Designing a minibinder against ribosomal protein mL53

The surface this binder covers spans helices, loops and a strand edge, mixing exposed hydrophobic side chains with positively charged ones. It belongs to the large ribosomal subunit protein mL53 of Smittium megazygosporum, and the binder is a helical protein of 90 residues.

Target sequence: MLDQVRKVTARFNSFSRTSISTRVLLNLLMTKTNLNSNPACVFDIKQYSELDQKPQLQITFKDNHVMSIKPEKYPPQDLYQSIFKYTKRLKHLEDIGR

Starting binder sequence: SILRQRLLFIAQLMGAPEEEEPEAIADELVRMVENGASKEEIKRKAHAAQERAGREKGFSPEDPEEREPFAQLDTDLDNFFREEEEDANQ

Predicted structure:
Amino acid sequence: MLDQVRKVTARFNSFSRTSISTRVLLNLLMTKTNLNSNPACVFDIKQYSELDQKPQLQITFKDNHVMSIKPEKYPPQDLYQSIFKYTKRLKHLEDIGR
Amino acid sequence: SILRQRLLFIAQLMGAPEEEEPEAIADELVRMVENGASKEEIKRKAHAAQERAGREKGFSPEDPEEREPFAQLDTDLDNFFREEEEDANQ
Repeated sequence: MLDQVRKVTARFNSFSRTSISTRVLLNLLMTKTNLNSNPACVFDIKQYSELDQKPQLQITFKDNHVMSIKPEKYPPQDLYQSIFKYTKRLKHLEDIGR
Repeated sequence: SILRQRLLFIAQLMGAPEEEEPEAIADELVRMVENGASKEEIKRKAHAAQERAGREKGFSPEDPEEREPFAQLDTDLDNFFREEEEDANQ
């Protein structure tokens, strides 16, 4: 999955309930298998210093498309599925030599 | 190493307020794993660090409205230990 992802950017307050979707998603992405599949993938994870800032999530794909998401609005499974669907399209293009 | 990288992610996710603090926490957890510390000892250490960081920001695990982010750390560590067990069984 991460073999089609160049960078994951996340900003959140870990002590806010609004961060839970982001934290769960990042755990699904940062498995040992995924990290080994793309050691060059960059994770830019930072905490907000202010309590009321809304979380931000950006996925930069291999084709330089940036998926910007408001992660507090969605369950983590929906976020994962959206990223996975896009990576499947990129993998398909790669497999046919495009 | 993969061990340090994965424990660094846990420290980053659990709420260390500065980038240098997540690295220090991760290094301590790596030392504990390498020295054969139990799962319970590692969890206790991580929770203590998270509670210190949370109290600095005004959050408490005793408050039911604030408890869920603290409880998420157990899930994160359980996933970490599950992957280590799967590797040992293969």

All structures and binding outcomes here come from computation, and none has been measured. Each step mutates the best design so far and is compared with it.

1. What happens when the binder's glutamine 72, in helix 4, changes to methionine? Prediction: computed binding goes up. Both side chains lie against the target's Ile20 and Arg23, but methionine is less polar and plausibly suits the isoleucine and the arginine's hydrocarbon stem better. Met72 is carried forward.

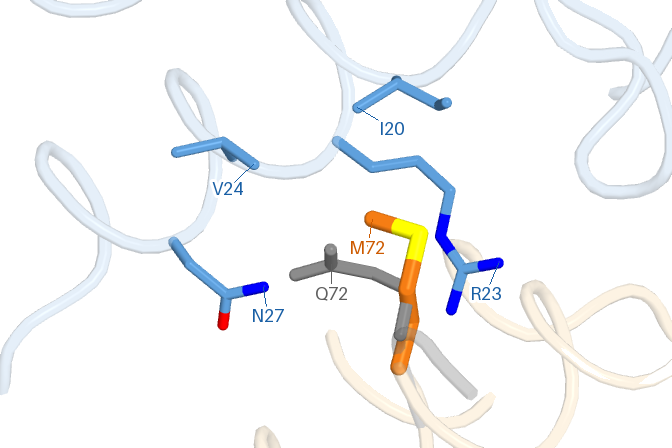
Glutamine 72 to methionine, with the old side chain gray, the new one orange, and the target's Ile20, Arg23, Val24 and Asn27 blue. Each close-up shows one of several predicted models, with close polar atoms joined by dashes; the discussion ignores those that don't recur across predictions.

2. How does the binder fare with glutamine 5 to histidine, in helix 1, plus phenylalanine 70 to tyrosine, in helix 4? Prediction: the pair weakens binding. Gln5 rests on the target's Leu35, whereas histidine only grazes Leu35 and Met30. Tyr70 keeps the contact with target Phe15. Either mutation could be responsible, and both are dropped.

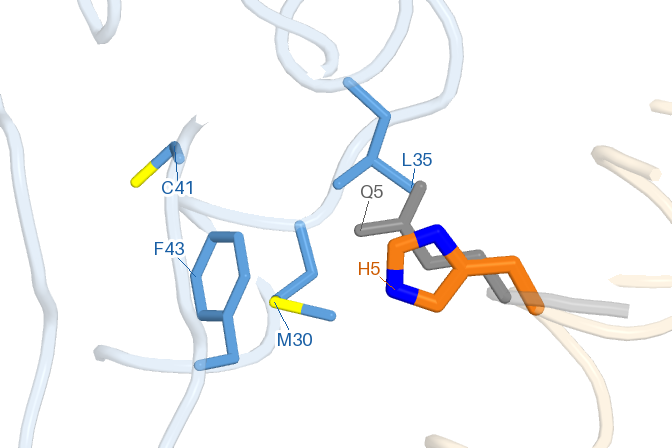
Glutamine 5 to histidine, beside target Met30, Leu35, Cys41 and Phe43.

3. What about shortening glutamine 12 to asparagine, in helix 1? Prediction: computed binding goes down. Asparagine still touches the target's Ile45 and keeps the backbone hydrogen bond to Gln47. The binder's neighboring Leu13 loses its contact with Ile45, however, which may account for the cost.

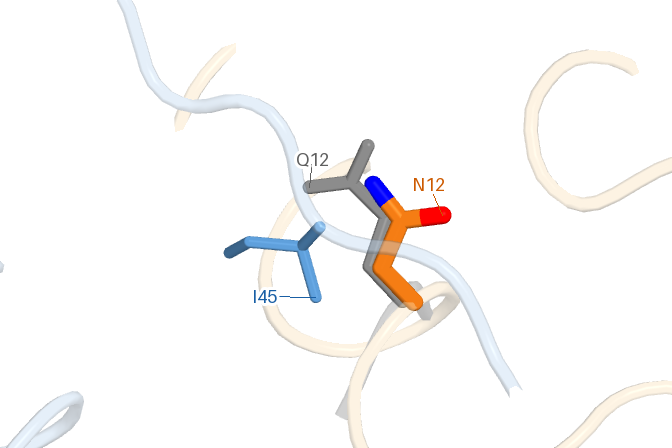
Glutamine 12 to asparagine, beside target Ile45.

4. What does a methyl group do in helix 3, with glycine 54 to alanine? Prediction: binding weakens. Glycine only brushes the target's Phe15, while alanine sits against it. Several binder residues already surround that ring, so the addition may crowd a fitted pocket.

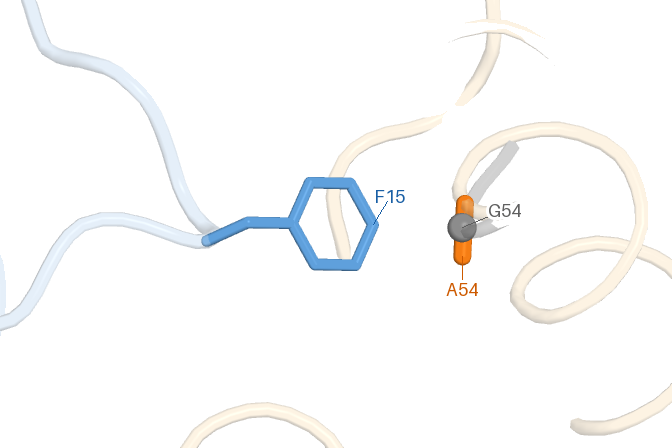
Glycine 54 to alanine, beside target Phe15.

5. Suppose glutamine 5 changes to leucine? Prediction: computed binding falls. Leucine keeps the contact with the target's Leu35 and adds Met30, a reasonable hydrophobic match. Farther along helix 1, though, Leu13 leaves target Ile45, so a local gain may be offset by a shift in how the helix sits.

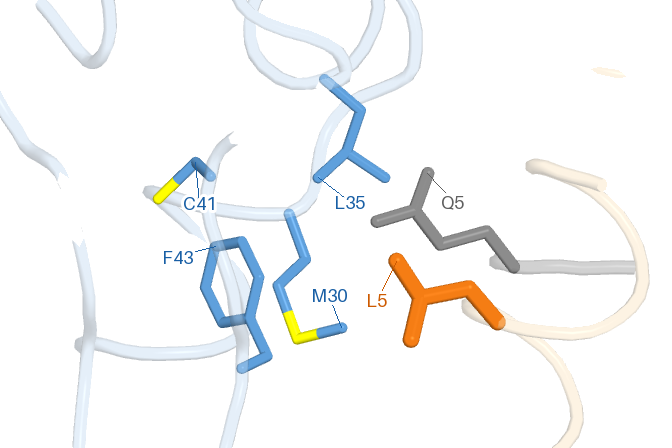
Glutamine 5 to leucine, beside target Met30, Leu35, Cys41 and Phe43.

6. How does methionine 14 to leucine, also in helix 1, play out? Prediction: it weakens binding. Met14 makes a backbone hydrogen bond to the target's Ser14, while leucine merely skims Ser14 and Phe15. The binder's Leu13 takes over that bond but loses its own to target Arg23 and its contact with Leu26. The branched side chain may reseat this turn.

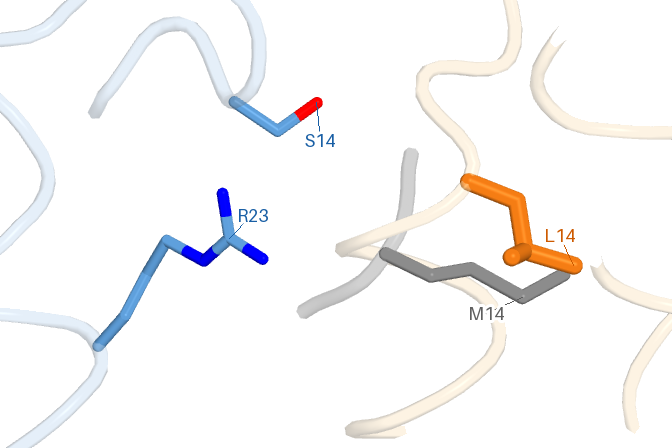
Methionine 14 to leucine, near target Ser14 and Arg23.

7. What follows from isoleucine 2 to arginine, in helix 1, together with phenylalanine 70 to leucine? Prediction: computed binding goes down. Ile2 nestles against the target's Lys32, Leu35 and Asn36; arginine gives up that fit and brings a positive charge near Lys32. Leu70 still meets target Phe15. Repulsion is a plausible cause, but the mutations are not tested separately.

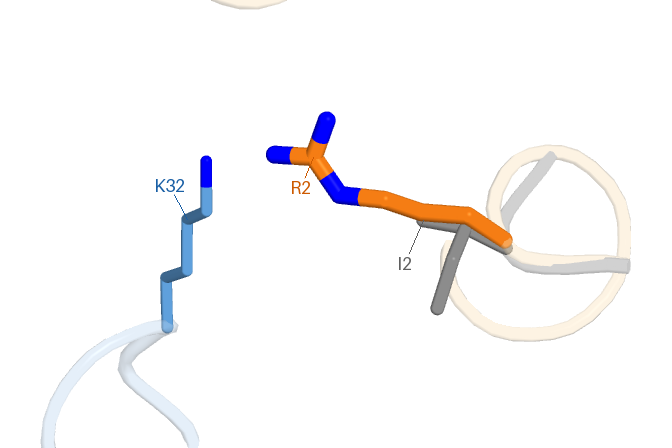
Isoleucine 2 to arginine, near target Lys32, with the old binder superimposed on the new pose.

8. What if glutamine 12 changes to methionine and methionine 14 to glutamine? Prediction: the swap weakens binding. Position 12 still meets the target's Ile45 and Gln47, and position 14 keeps its backbone bond to Ser14. The contacts do not explain this result.

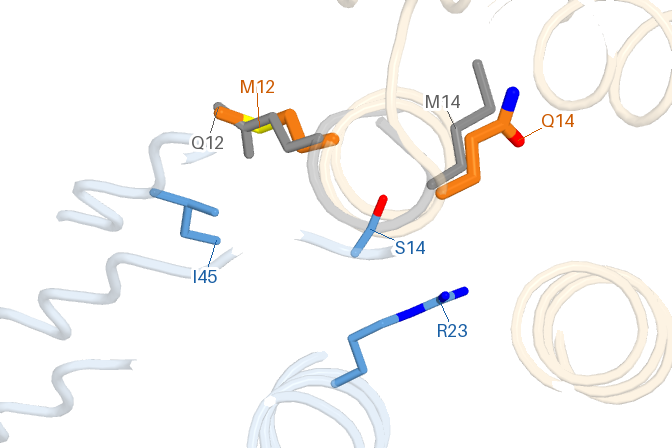
Glutamine 12 to methionine and methionine 14 to glutamine, near target Ser14, Arg23 and Ile45.

9. What is the effect of phenylalanine 9 to glutamine, in helix 1? Prediction: computed binding stays about level. The ring touches the target's Met30, Leu35 and Phe43, and glutamine retains Met30 and Leu35. A long polar side chain can apparently cover enough of this patch. With no clear gain, Phe9 stays.

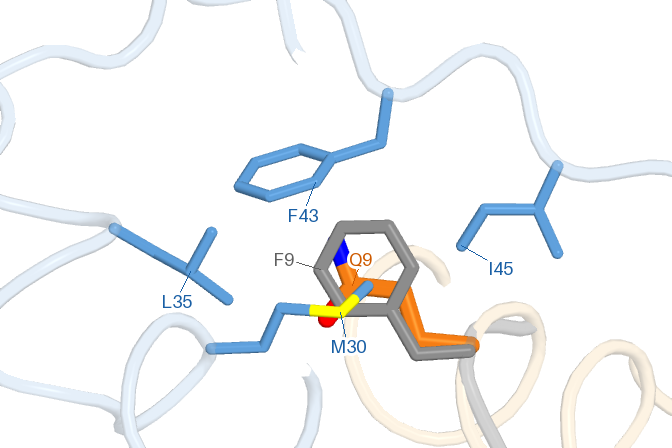
Phenylalanine 9 to glutamine, beside target Met30, Leu35, Phe43 and Ile45.

10. How about leucine 13 to tyrosine, in helix 1, with phenylalanine 59 to tyrosine, in a loop? Prediction: computed binding drops. Tyr13 keeps the target's Phe12 and Leu26 and adds a hydrogen bond to Asn27, but loses Ile45. Tyr59 keeps target Phe15 and Leu51 and bonds to Asn13. The new bonds may not repay the cost of taking polar groups out of water.

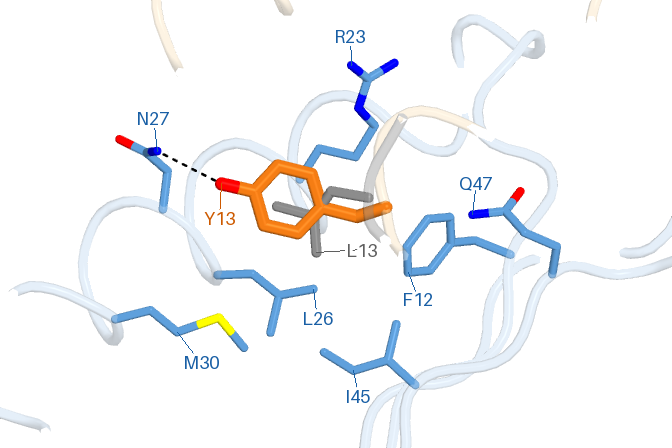
Leucine 13 to tyrosine, among target Phe12, Arg23, Leu26, Asn27, Met30, Ile45 and Gln47.

11. Where does aspartate 76 to methionine, in helix 4, take the design? Prediction: it strengthens binding. Aspartate forms a salt bridge with the target's Arg23 and a hydrogen bond with Asn27; methionine simply lies against Asn27. Meanwhile the binder's Glu68 pairs with Arg23, and Met72 reaches target Val24. The likely benefit is more nonpolar contact with the arginine still paired. Met76 joins the best design so far.

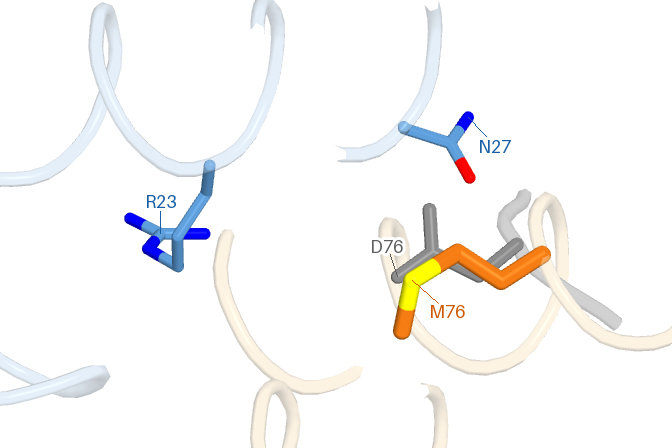
Aspartate 76 to methionine, beside target Arg23 and Asn27.

12. And glutamine 5 to lysine? Prediction: binding is essentially unchanged. Lysine trades the contact with the target's Leu35 for a hydrogen bond to the backbone of Pro39, seemingly an even exchange. Gln5 remains.

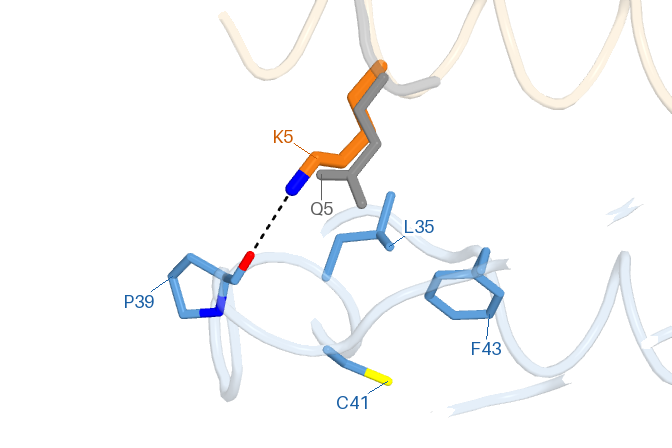
Glutamine 5 to lysine, near target Leu35, Pro39, Cys41 and Phe43.

13. What comes of alanine 53 to arginine, in helix 3, with glutamate 84 to tyrosine, in helix 4? Prediction: computed binding goes down. Arginine touches the target's Phe15, as alanine does, but is much bulkier. Tyrosine gives up the salt bridge to target Lys32 and finds no lasting partner. Crowding, the lost charge pair or both could be at work.

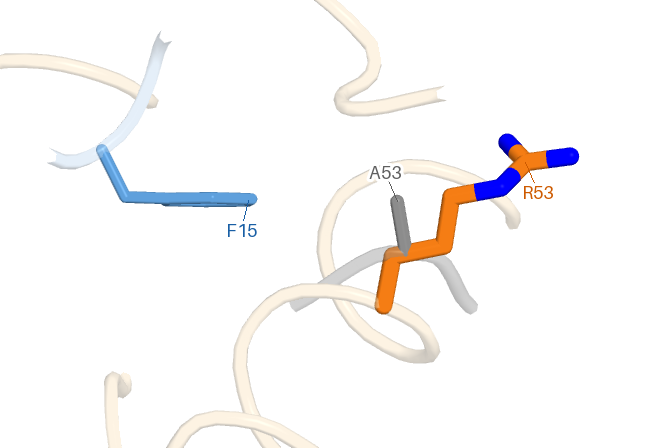
Alanine 53 to arginine, beside target Phe15.

14. What does alanine 53 to methionine do alone? Prediction: it weakens binding. Methionine also meets the target's Phe15, but the binder's Leu13 loses target Leu26 and Ile45. Extra bulk here may nudge the binder out of position, which would fit the arginine result too.

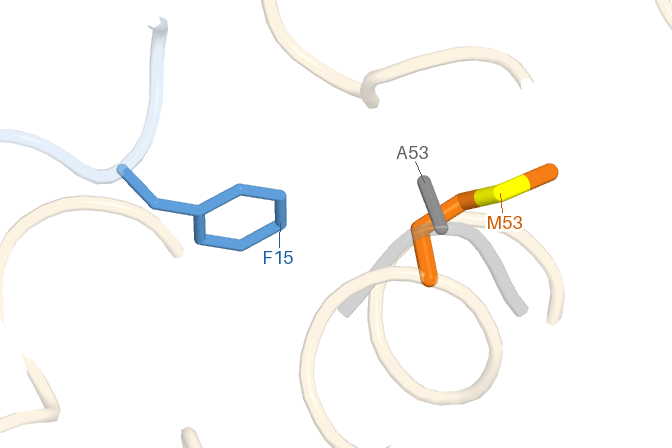
Alanine 53 to methionine, beside target Phe15.

15. How does helix 4 respond to glutamate 65 to arginine plus glutamate 68 to aspartate? Prediction: computed binding declines. Glu65 hardly reaches the target's Arg17, while Arg65 makes a backbone hydrogen bond to it. Asp68 keeps the salt bridge to target Arg23 but loses Ile20. Shorter reach and added positive charge near arginines are both possible costs.

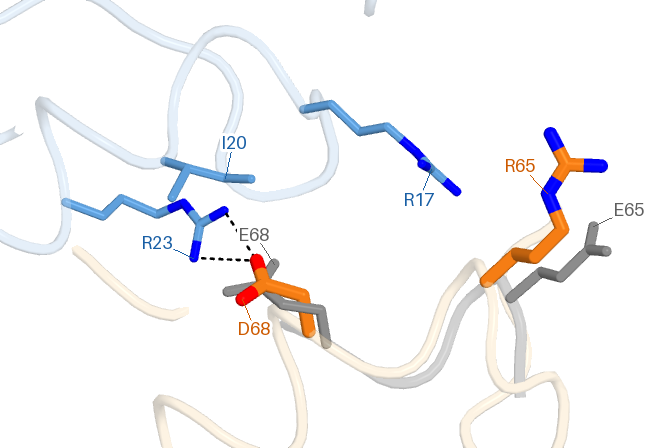
Glutamate 65 to arginine and glutamate 68 to aspartate, near target Arg17, Ile20 and Arg23.

16. What happens when glutamine 12 to asparagine is paired with proline 17 to leucine, in the loop after helix 1? Prediction: together they strengthen binding. Proline has no stable contact, whereas leucine reaches the target's Gln47 and Ser49. Asn12 keeps target Ile45 and the backbone bond to Gln47, and adds further hydrogen bonding and close contact with Gln47. Asparagine alone lowers computed binding in step 3, which points toward leucine, but that design lacks Met76 and leucine is never tested alone. Both are carried forward.

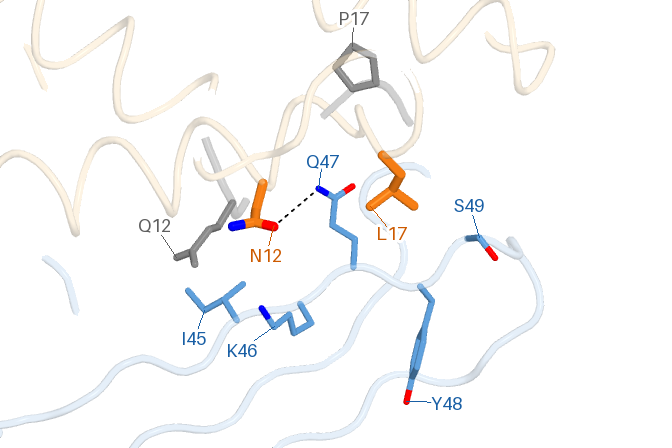
Glutamine 12 to asparagine and proline 17 to leucine, along target Ile45, Lys46, Gln47, Tyr48 and Ser49.

17. What about phenylalanine 9 to threonine with glutamine 50 to tryptophan, in helix 3? Prediction: computed binding goes down sharply. Phe9 now touches the target's Leu26, Asn27, Met30 and Ile45, and threonine retains only Met30. Tryptophan meets target Phe15, as glutamine does, with far more bulk. Short threonine may leave a gap that the longer glutamine of step 9 avoids, but crowding by tryptophan could also be responsible.

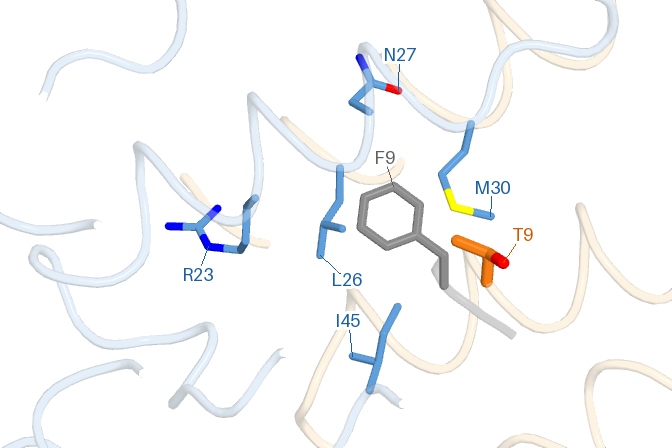
Phenylalanine 9 to threonine, near target Arg23, Leu26, Asn27, Met30 and Ile45.

The best design overall comes from step 16 and carries Asn12, Leu17, Met72 and Met76. It is predicted to bind far more strongly than the starting design, with a confidently modelled interface.

Final binder sequence: SILRQRLLFIANLMGALEEEEPEAIADELVRMVENGASKEEIKRKAHAAQERAGREKGFSPEDPEEREPFAMLDTMLDNFFREEEEDANQ

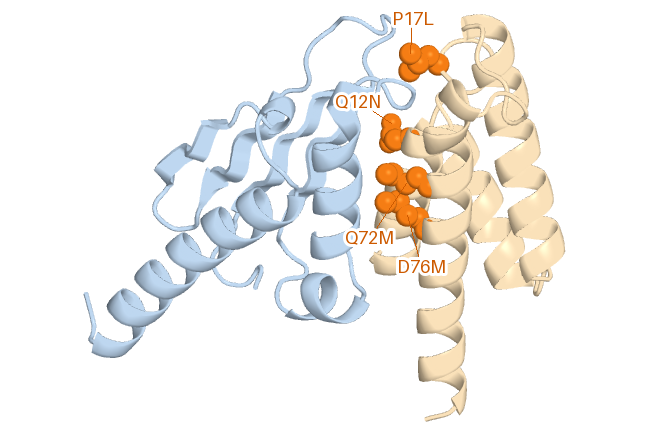
The final complex, with the target pale blue, the binder pale orange and the side chains that differ from the start as orange spheres.

So what does this target want? The predictions favor flexible nonpolar side chains at binder positions 72 and 76, against the target helix bearing Arg23 and Asn27, with Glu68 supplying the salt bridge. Along helix 1, they favor keeping Ile2 by target Leu35, a long or large side chain at position 9 over Met30, and Leu13 and Met14 as they are. Binder Asn12 and Leu17, as a pair, suit the stretch from target Ile45 to Ser49.

The target's Phe15 is enclosed by binder Gln50, Ala53, Lys57, Phe59, Pro69 and Phe70, and the predictions favor keeping positions 53 and 54 small. Near target Lys32, they support retaining the binder's acidic Glu84 and Asp87 and avoiding more positive charge, though that evidence comes from paired mutations. They also argue against added bulk around target Phe15, and against counting an extra contact or hydrogen bond as a gain before seeing what it displaces.